Working through a minibinder against an archaeal DUF4443 protein, one mutant at a time

Target, a DUF4443 domain-containing protein from Archaea (possibly just one domain of it): MVGNLANFTKIDVLRCLLRIEKPVSRSELSETLNLGEGTIRSILDILKKNNFLESNKKGHYLSQKGNNIVKKIRSKIDIKEIDLAGVFPDKKKIAADIRNPKIISKSHIVLRDVAVKNGADGALILNYDGKLKVSDFDEEQDFKDIENKFDLNKNDIVVVAYADSYKLAEHGALAIAVELNNGLKEIMQKF
Starting design, a 65-residue minibinder: MRKNEKILKKFKKELKNLKKKNKKISKRKLNLLLDIAEFAVYQAGSEEEATEAMERIVKKFLKEA

Here is the predicted structure of the unmutated complex.
């Protein structure tokens, strides 16, 4: 079980797991995830202990169990870097489509706090019912640039987290996703 | 493109002044309003449209305070 270690969290384990699509080195993961190589080694050890990861001469790759769990995760969330011209122009932004969210009872401000607690500068929470709208507000705004990035379903929640780095923004977005989806929360407990 | 930057700066300054004058507005609420202001400027077709949208959002937010 992953506790709160000095240099990374369970969110970093999730970030790493999602990046292993073909054999990959520690150095590549370190650069991609913006984490030190020692930290990556610790994360890879956790993934191996869970039987999600195998290694050979070409690098680290997902086991069959690892592939199955990644497929399950990706059925619940679609997450990507996004460029929204004019919006927080000096910040990096991560958008996530959270499918089948469990919780409607949590307010925008509470979910934003989750992102901030996990390293983001802030987050915007959008509800989808044929059109994206700011959570808790019935305001007519055009979010078509965000809508066009995802295959949205009714009742999906879209998070746009921002920070000085993609790493920090991704921490914010994923923290909200884990809060809103019990399946993701259960998977996170395995780390 | 930064054409709405002056509008956004003016609005952020006004929101911060509103918080100074109205202690019911918490720091958390201010930060949420600043996020919404950023996205409202992204969506606005005119300065008038942006101003009207932000007035509605602030009014609703204060009503729920």
């Amino acid at each position: 079980m992953v506790g709160n270690l000095a240099n990374f969290t369970k969110i970093d384990v999730l970030r790493c797991l999602l990046r292993i699509e073909k054999p990959v080195s520690r150095s590549e993961l370190s650069e991609t995830l913006n984490l030190g190589e020692g930290t990556i080694r610790s994360i890879l050890d956790i993934l191996k202990k869970n039987n999600f990861l195998e290694s050979n001469k070409k690098g680290h790759y997902l086991s069959q169990k690892g592939n199955n769990i990644v497929k399950k995760i990706r059925s619940k969330i679609d997450i990507k870097e996004i460029d929204l011209a004019g919006v927080f122009p000096d910040k990096k932004k991560i958008a996530a489509d959270i499918r089948n969210p469990k919780i409607i009872s949590k307010s925008h401000i509470v979910l934003r706090d989750v992102a901030v607690k996990n390293g983001a500068d802030g987050a915007l929470i959008l509800n989808y019912d044929g059109k994206l709208k700011v959570s808790d507000f019935d305001e007519e705004q055009d979010f078509k640039d965000i809508e066009n990035k995802f295959d949205l379903n009714k009742n999906d929640i879209v998070v746009v987290a921002y920070a000085d780095s993609y790493k920090l923004a991704e921490h914010g977005a994923l923290a909200i996703a884990v809060e809103l989806n019990n399946g993701l929360k259960e998977i996170m407990q395995k780390f | 493109m930064r054409k709405n930057e002056k509008i956004l700066k003016k609005f952020k300054k006004e929101l911060k002044n509103l918080k100074k004058k109205n202690k019911k507005i918490s720091k958390r609420k201010l930060n949420l309003l600043l996020d919404i202001a950023e996205f409202a400027v992204y969506q606005a077709g005119s300065e008038e449209e942006a101003t009207e949208a932000m007035e509605r959002i602030v009014k609703k937010f204060l009503k729920e305070a």

The site on the target has three parts. One loop, Leu84 to Pro89, is mostly nonpolar. A second, Asp136 to Phe143, is crowded with acids but also carries Phe137 and Phe143. Between and around them lie the helix residues His108, Ile109, Arg112, Asp113, Asp145 and Ile146, and the strand residues Leu124, Val134, Val160 and Tyr162.

The binder meets this surface mainly with its second helix, where Asp35, Ile36, Glu38, Phe39, Tyr42 and Gln43 all make contact. Its third helix, through Arg56, Ile57, Lys60 and Phe61, lies along the acidic loop. Both the structures and the binding effects here are computed estimates, and only experiments could confirm them. Each mutant below is compared with the baseline, meaning the best design up to that point.

The first mutant was L32H/E38W, both changes on helix 2. It was predicted to be neutral, so the baseline stayed put. Leu32 had rested against the target's His108; His32 kept that contact, added an H-bond to His108 and reached Ile109. Glu38 had H-bonded to the backbone of the target's Phe88, and Trp38 instead spread over Val87, Phe88 and Pro89. Perhaps the wider aromatic contact made up for the lost H-bond, but the two changes can't be separated.

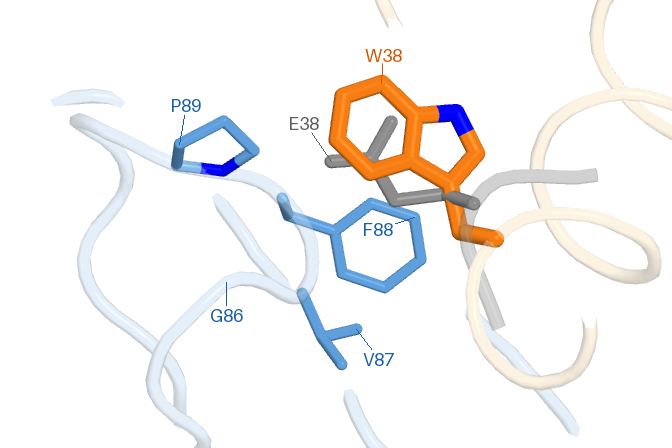
E38W on the binder, with the old side chain in gray, the new one in orange and the target's Gly86, Val87, Phe88 and Pro89 in blue. In every panel, a dashed line is a polar contact in that particular model; only those that persist from model to model count as bonds in the text.

Next came E38H/F61I, one change on helix 2 and one on helix 3. This mutant ranked lower than the baseline and was dropped. In the baseline, Glu38 held the backbone of the target's Phe88 and Phe61 lay against Phe137. The model gave no trustworthy placement for the mutant, so there are no new contacts to read. One possible reason is that both replacements are smaller or less suited to those contacts, though nothing here says which one mattered.

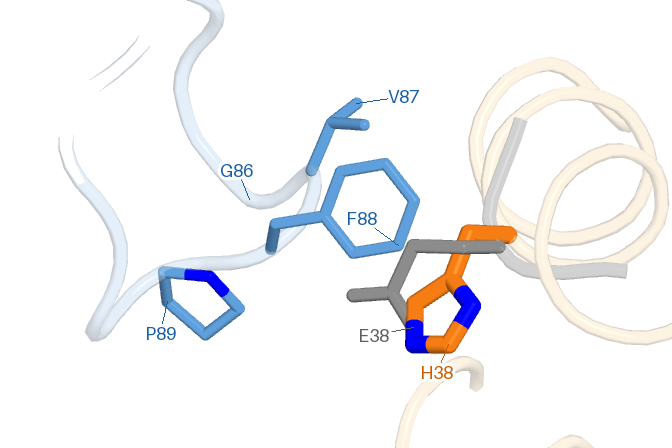
E38H on the binder, shown with the target's Gly86, Val87, Phe88 and Pro89.

Y42R changed a helix 2 residue facing the first loop. Predicted affinity was about the same, and the change was not kept. Tyr42 had touched the target's Ala85 and Val87 and H-bonded to Asp145. Arg42 gave up Asp145, but H-bonded to the backbone of Gly86 and lay against Gly86 and Val87. One polar contact was swapped for another, which may be why little moved.

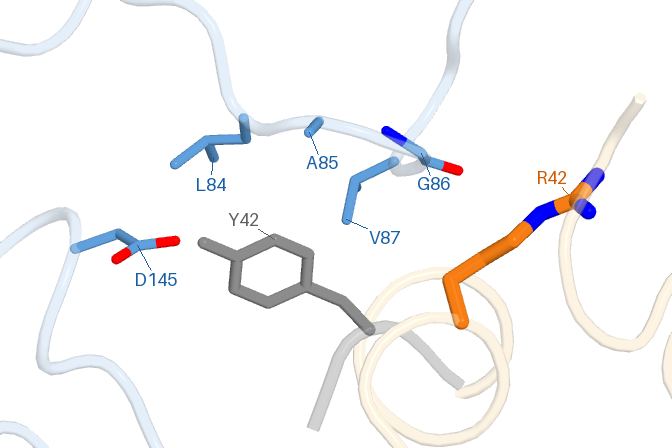
Y42R on the binder, shown with the target's Leu84, Ala85, Gly86, Val87 and Asp145.

R2P sits in the loop at the binder's start. It was predicted to be neutral too, and the baseline kept Arg2. That arginine had rested on the target's Pro89, while Pro2 made no lasting contact with the target. Losing it cost little, which suggests that Arg2 was a minor contributor in this design.

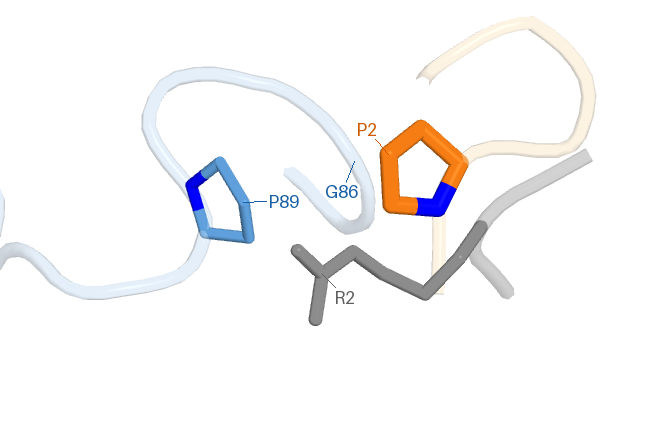
R2P on the binder, shown with the target's Gly86 and Pro89.

A53R/E64K put two basic residues on helix 3. The pair was predicted to boost binding, and both changes were carried into a new baseline. Neither Ala53 nor Glu64 had touched the target steadily. Arg53 still didn't, but Lys64 H-bonded to the backbone of the target's Asp136. Replacing an acid with a base beside such an acidic loop probably helps, although the pair was never split.

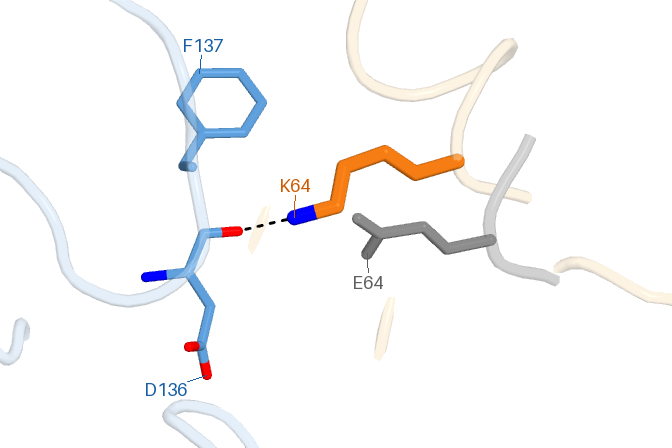
E64K on the binder, shown with the target's Asp136 and Phe137.

K29E/I57E went the other way on charge, adding an acid to helix 2 and another to helix 3. It was predicted to diminish binding, and the baseline was unchanged. Ile57 had sat against the target's Phe137 and Glu139. Glu57 lost Phe137 and ended up near the like-charged Glu139, though it gained an H-bond to Gln141. Glu29 touched Ile109 just as Lys29 had. Repulsion at Glu139 is a likely reason, with the caveat that two changes were made.

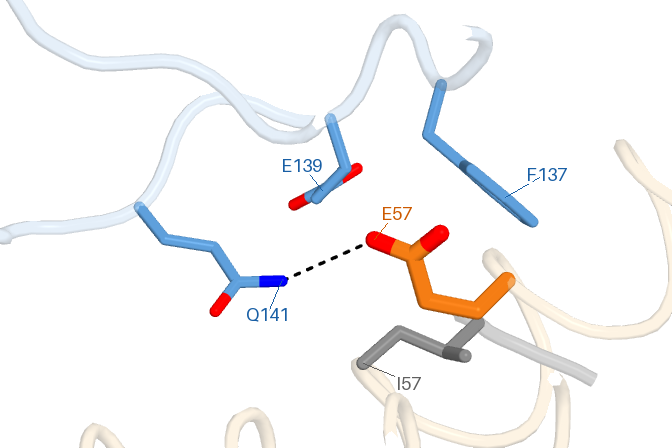
I57E on the binder, shown with the target's Phe137, Glu139 and Gln141.

Q43R, near the end of helix 2, left predicted affinity about where it was. The baseline therefore kept Gln43. Both side chains H-bonded to the backbone of the target's Asp142, and Arg43 added a salt bridge with Asp145 and contact with Phe143. Meanwhile, the binder's Phe39 lost Phe143 and Lys60 lost Phe137. The new charge pairing may simply have been offset by those losses.

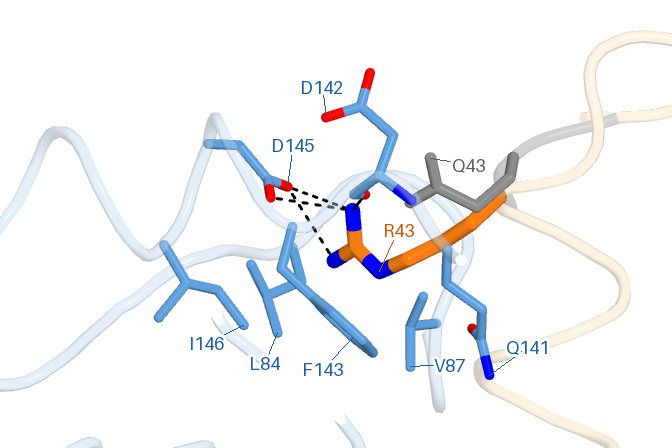
Q43R on the binder, shown with the target's Leu84, Val87, Gln141, Asp142, Phe143, Asp145 and Ile146.

I36H fell in the middle of helix 2. This mutant ranked lower, and Ile36 stayed. The isoleucine had filled space against the target's Val134 and Phe137; His36 kept Val134 and H-bonded to Gln141 but let go of Phe137. Asp35 also lost its contact with Phe88. A polar ring is probably a poor stand-in for a greasy side chain in this spot.

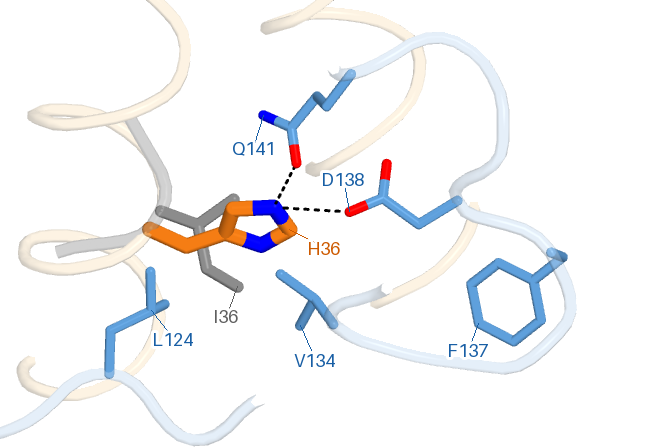
I36H on the binder, shown with the target's Leu124, Val134, Phe137, Asp138 and Gln141.

D35N/I36L altered two neighbors on helix 2. Predicted affinity fell sharply, and neither change was kept. Asp35 had formed a salt bridge with the target's Arg112 and an H-bond to Tyr162, while Ile36 touched Val134 and Phe137. The mutant's pose wasn't reliable enough to show what replaced them. Asparagine has no charge to offer Arg112, which is a plausible cause, but the leucine can't be cleared of blame.

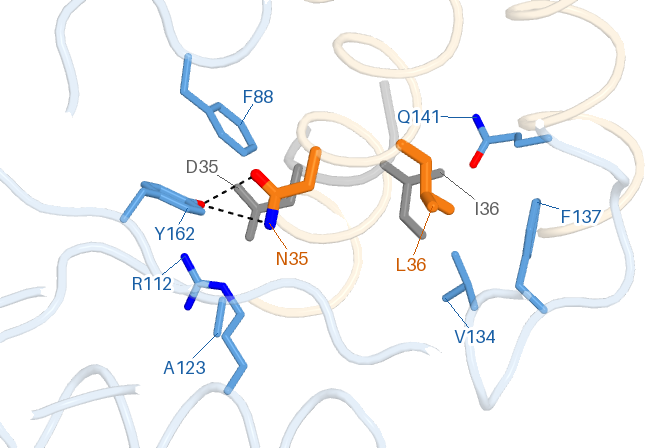
D35N and I36L on the binder, shown with the target's Phe88, Arg112, Ala123, Val134, Phe137, Gln141 and Tyr162.

A40I/Q43L/I57F/F61L reworked four positions across helices 2 and 3. As a group they were predicted to be beneficial, and all four joined the baseline. Ala40 had hardly met the target's Gln141, and Ile40 made proper contact with it. Leu43 traded the H-bond at Asp142 for contact with Val87 and Phe143. Phe57 held the same Phe137 and Glu139 as Ile57 had, and Leu61 still touched Phe137. More nonpolar surface facing Val87 and Phe143 may account for the gain, but no single change can claim it.

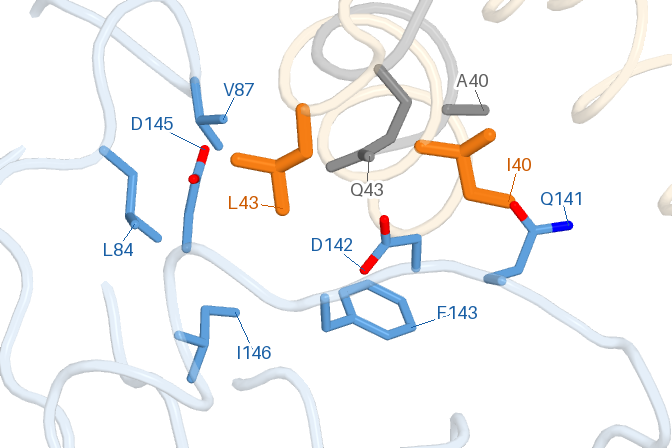
Q43L and A40I on the binder, shown with the target's Leu84, Val87, Gln141, Asp142, Phe143, Asp145 and Ile146.

E38F returned to position 38, this time alone. It was predicted to be strongly deleterious, and Glu38 was retained. Glu38 had touched the target's Val87 and Phe88 and H-bonded to the backbone of Phe88; Phe38 touched only Phe88. Arg2 also lost its H-bond to the backbone of Gly86. The missing polar contact is a likely factor but not a full answer, since Trp38 lacked it as well and came out level in its pair.

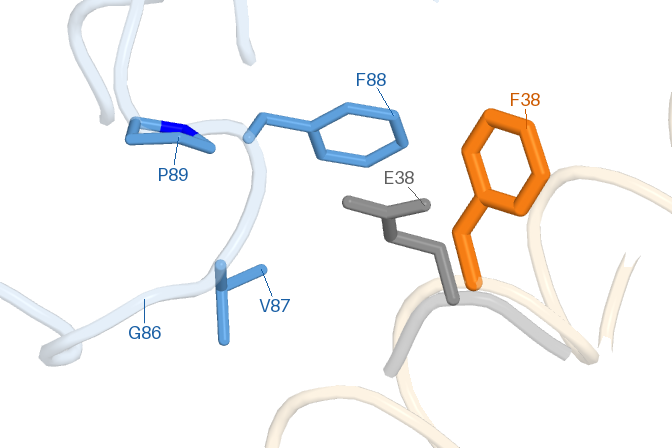
E38F on the binder, shown with the target's Gly86, Val87, Phe88 and Pro89.

F57E tested an acid at position 57 again, now with nothing else altered. Predicted affinity dropped a long way, and Phe57 remained. The phenylalanine had lain against the target's Phe137 and Glu139. With Glu57 the model could not settle on a pose, so its contacts are unknown. Losing an aromatic ring and putting a negative charge near Glu139 both look unfavorable, in line with the earlier I57E pair.

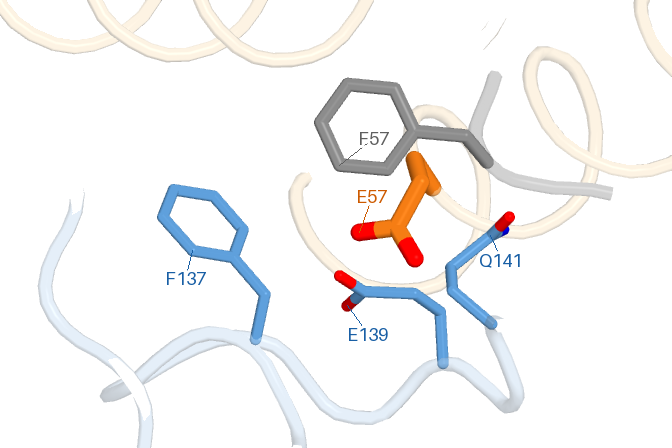
F57E on the binder, with the mutant laid onto the earlier design's pose, shown with the target's Phe137, Glu139 and Gln141.

R56K swapped one base for another on helix 3. The prediction was neutral, and Arg56 stayed in the baseline. Arg56 had H-bonded to the backbone of the target's Glu140, whereas Lys56 rested on Glu139. Some neighboring contacts with Glu139 and Asp138 went missing. The positive charge was preserved beside the acidic loop, which may be what counts most here.

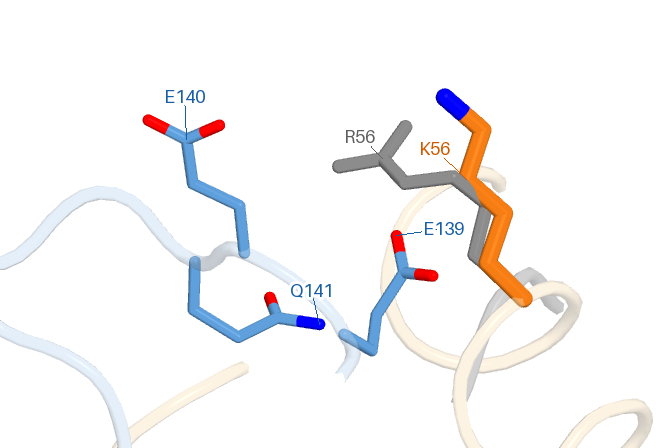
R56K on the binder, shown with the target's Glu139, Glu140 and Gln141.

I40Y enlarged the side chain at position 40. It ranked level with the baseline, which kept Ile40. The isoleucine touched only the target's Gln141, while Tyr40 reached Val134, Glu139, Gln141 and Phe143. Against that, Leu61 lost Phe137 and Lys60 lost Asp138. Those losses may have cancelled the extra reach.

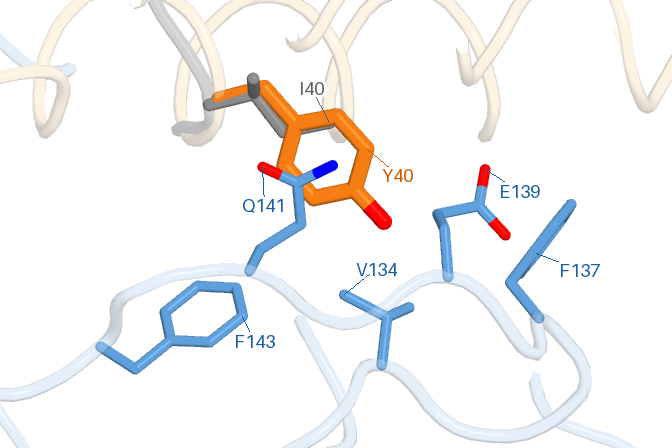
I40Y on the binder, shown with the target's Val134, Phe137, Glu139, Gln141 and Phe143.

Y42M revisited position 42 with a flexible, nonpolar side chain. This mutant ranked higher, so Met42 became part of the baseline. Yet Met42 touched the same target residues as Tyr42 had, Gly86 and Val87. Arg2 gained contact with Gly86, and Lys60 lost Asp138. These contacts don't really explain the improvement.

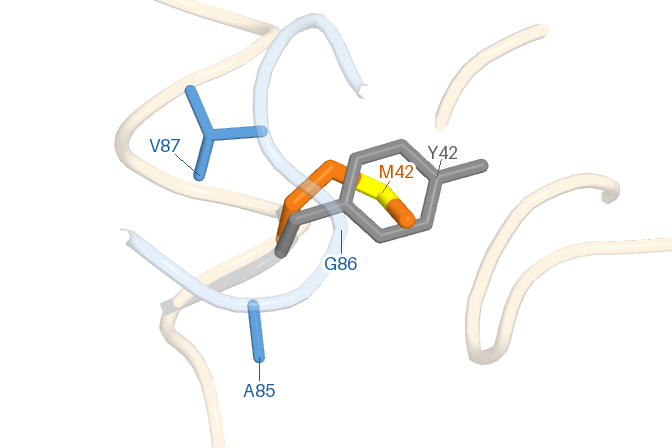
Y42M on the binder, shown with the target's Ala85, Gly86 and Val87.

F11Y/F39A combined a helix 1 change with one in the heart of helix 2. It was predicted to be deleterious, and both phenylalanines stayed. Position 11 made no steady target contact before or after. Phe39, by contrast, had been buried among the target's Leu84, Val87, Phe88, Leu124, Val160 and Tyr162, and Ala39 touched only Phe143. The lost bulk at position 39 is the likelier culprit, though F11Y wasn't tested alone.

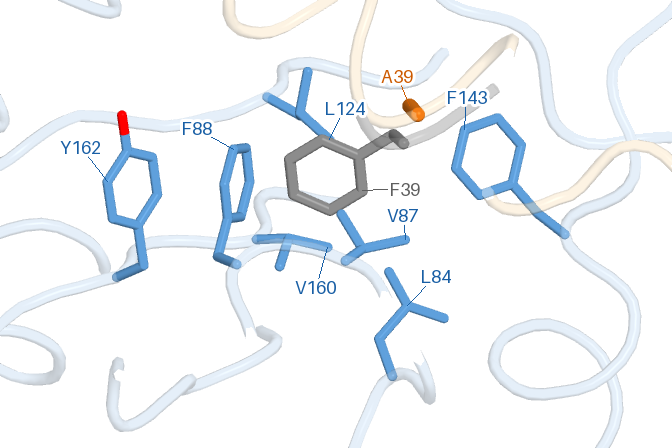
F39A on the binder, shown with the target's Leu84, Val87, Phe88, Leu124, Phe143, Val160 and Tyr162.

R28Q/D35I/F39Y/R53K changed four contact residues at once. Predicted affinity fell heavily, and none was carried forward. The baseline had salt bridges from Arg28 to the target's Asp113, Asp35 to Arg112 and Arg53 to Asp142, plus the buried Phe39. The mutant had no dependable pose. Two of the changes, R28Q and D35I, remove a charge that had a partner, which probably hurts, but the shares can't be divided.

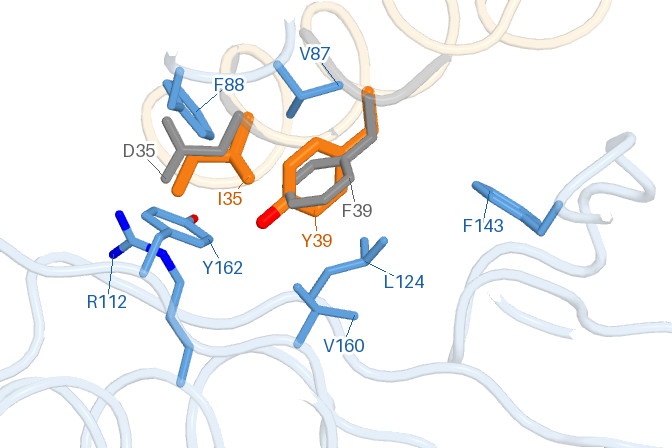
F39Y and D35I on the binder, with the mutant laid onto the earlier design's pose, shown with the target's Val87, Phe88, Arg112, Leu124, Phe143, Val160 and Tyr162.

N4H, in the loop at the binder's start, was predicted to be neutral and was not adopted. Neither Asn4 nor His4 made steady contact with the target, so a flat result is no surprise.

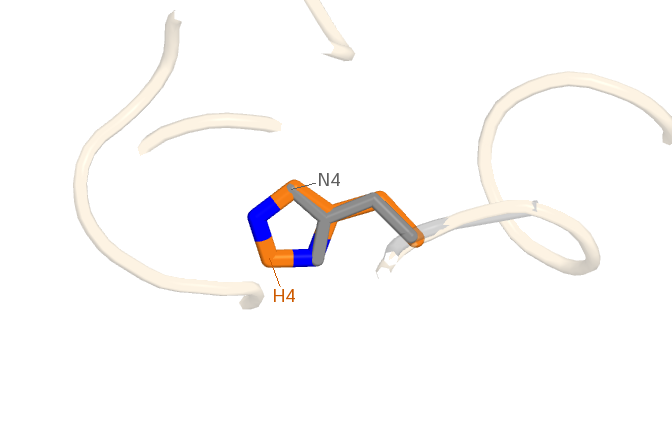
N4H on the binder, where no target residue is close enough to be drawn.

That leaves the Y42M mutant as the best design overall, carrying A40I, Y42M, Q43L, A53R, I57F, F61L and E64K: MRKNEKILKKFKKELKNLKKKNKKISKRKLNLLLDIAEFIVMLAGSEEEATERMERFVKKLLKKA
It ranked far higher than the starting design, and its modelled interface is a confident one.

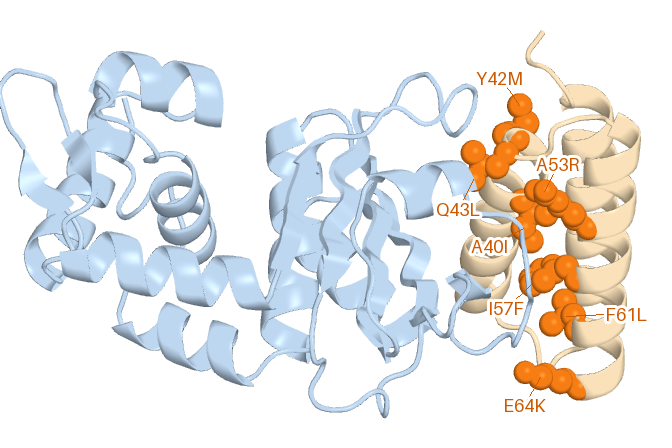
The whole final complex, with the target in pale blue, the binder in pale orange and the side chains that differ from the start as orange spheres.

So what does this target want from a binder, going by the predictions? The center of helix 2 matters most. Position 39 favors a large nonpolar ring, Phe, set among Leu84, Val87, Phe88, Leu124, Val160 and Tyr162; alanine and tyrosine there both appeared in losing mutants, though never alone. Position 36 favors Ile against Val134 and Phe137, and histidine was worse. Position 35 favors Asp, which can pair with Arg112 and Tyr162; both mutants that removed it fell badly, but each had other changes. Position 38 favors Glu, holding the backbone of Phe88. Phenylalanine was much worse there, while tryptophan was tolerated alongside L32H.

Toward the first loop and Phe143, nonpolar side chains look best: Met at 42, and probably Leu at 43, which arrived as part of a group. Arginine was merely tolerated at either place in the earlier designs.

Along the acidic loop, the predictions favor an aromatic at 57 against Phe137, with basic residues around it. Lysine did as well as arginine at 56, and Arg53 and Lys64 came in together with a gain. Arg28, facing Asp113, also seems worth keeping, though it was only tested in a group. The clearest thing to avoid is an acid at 57, beside Glu139. Positions 2 and 4, by contrast, look forgiving: the single changes tried there made little difference.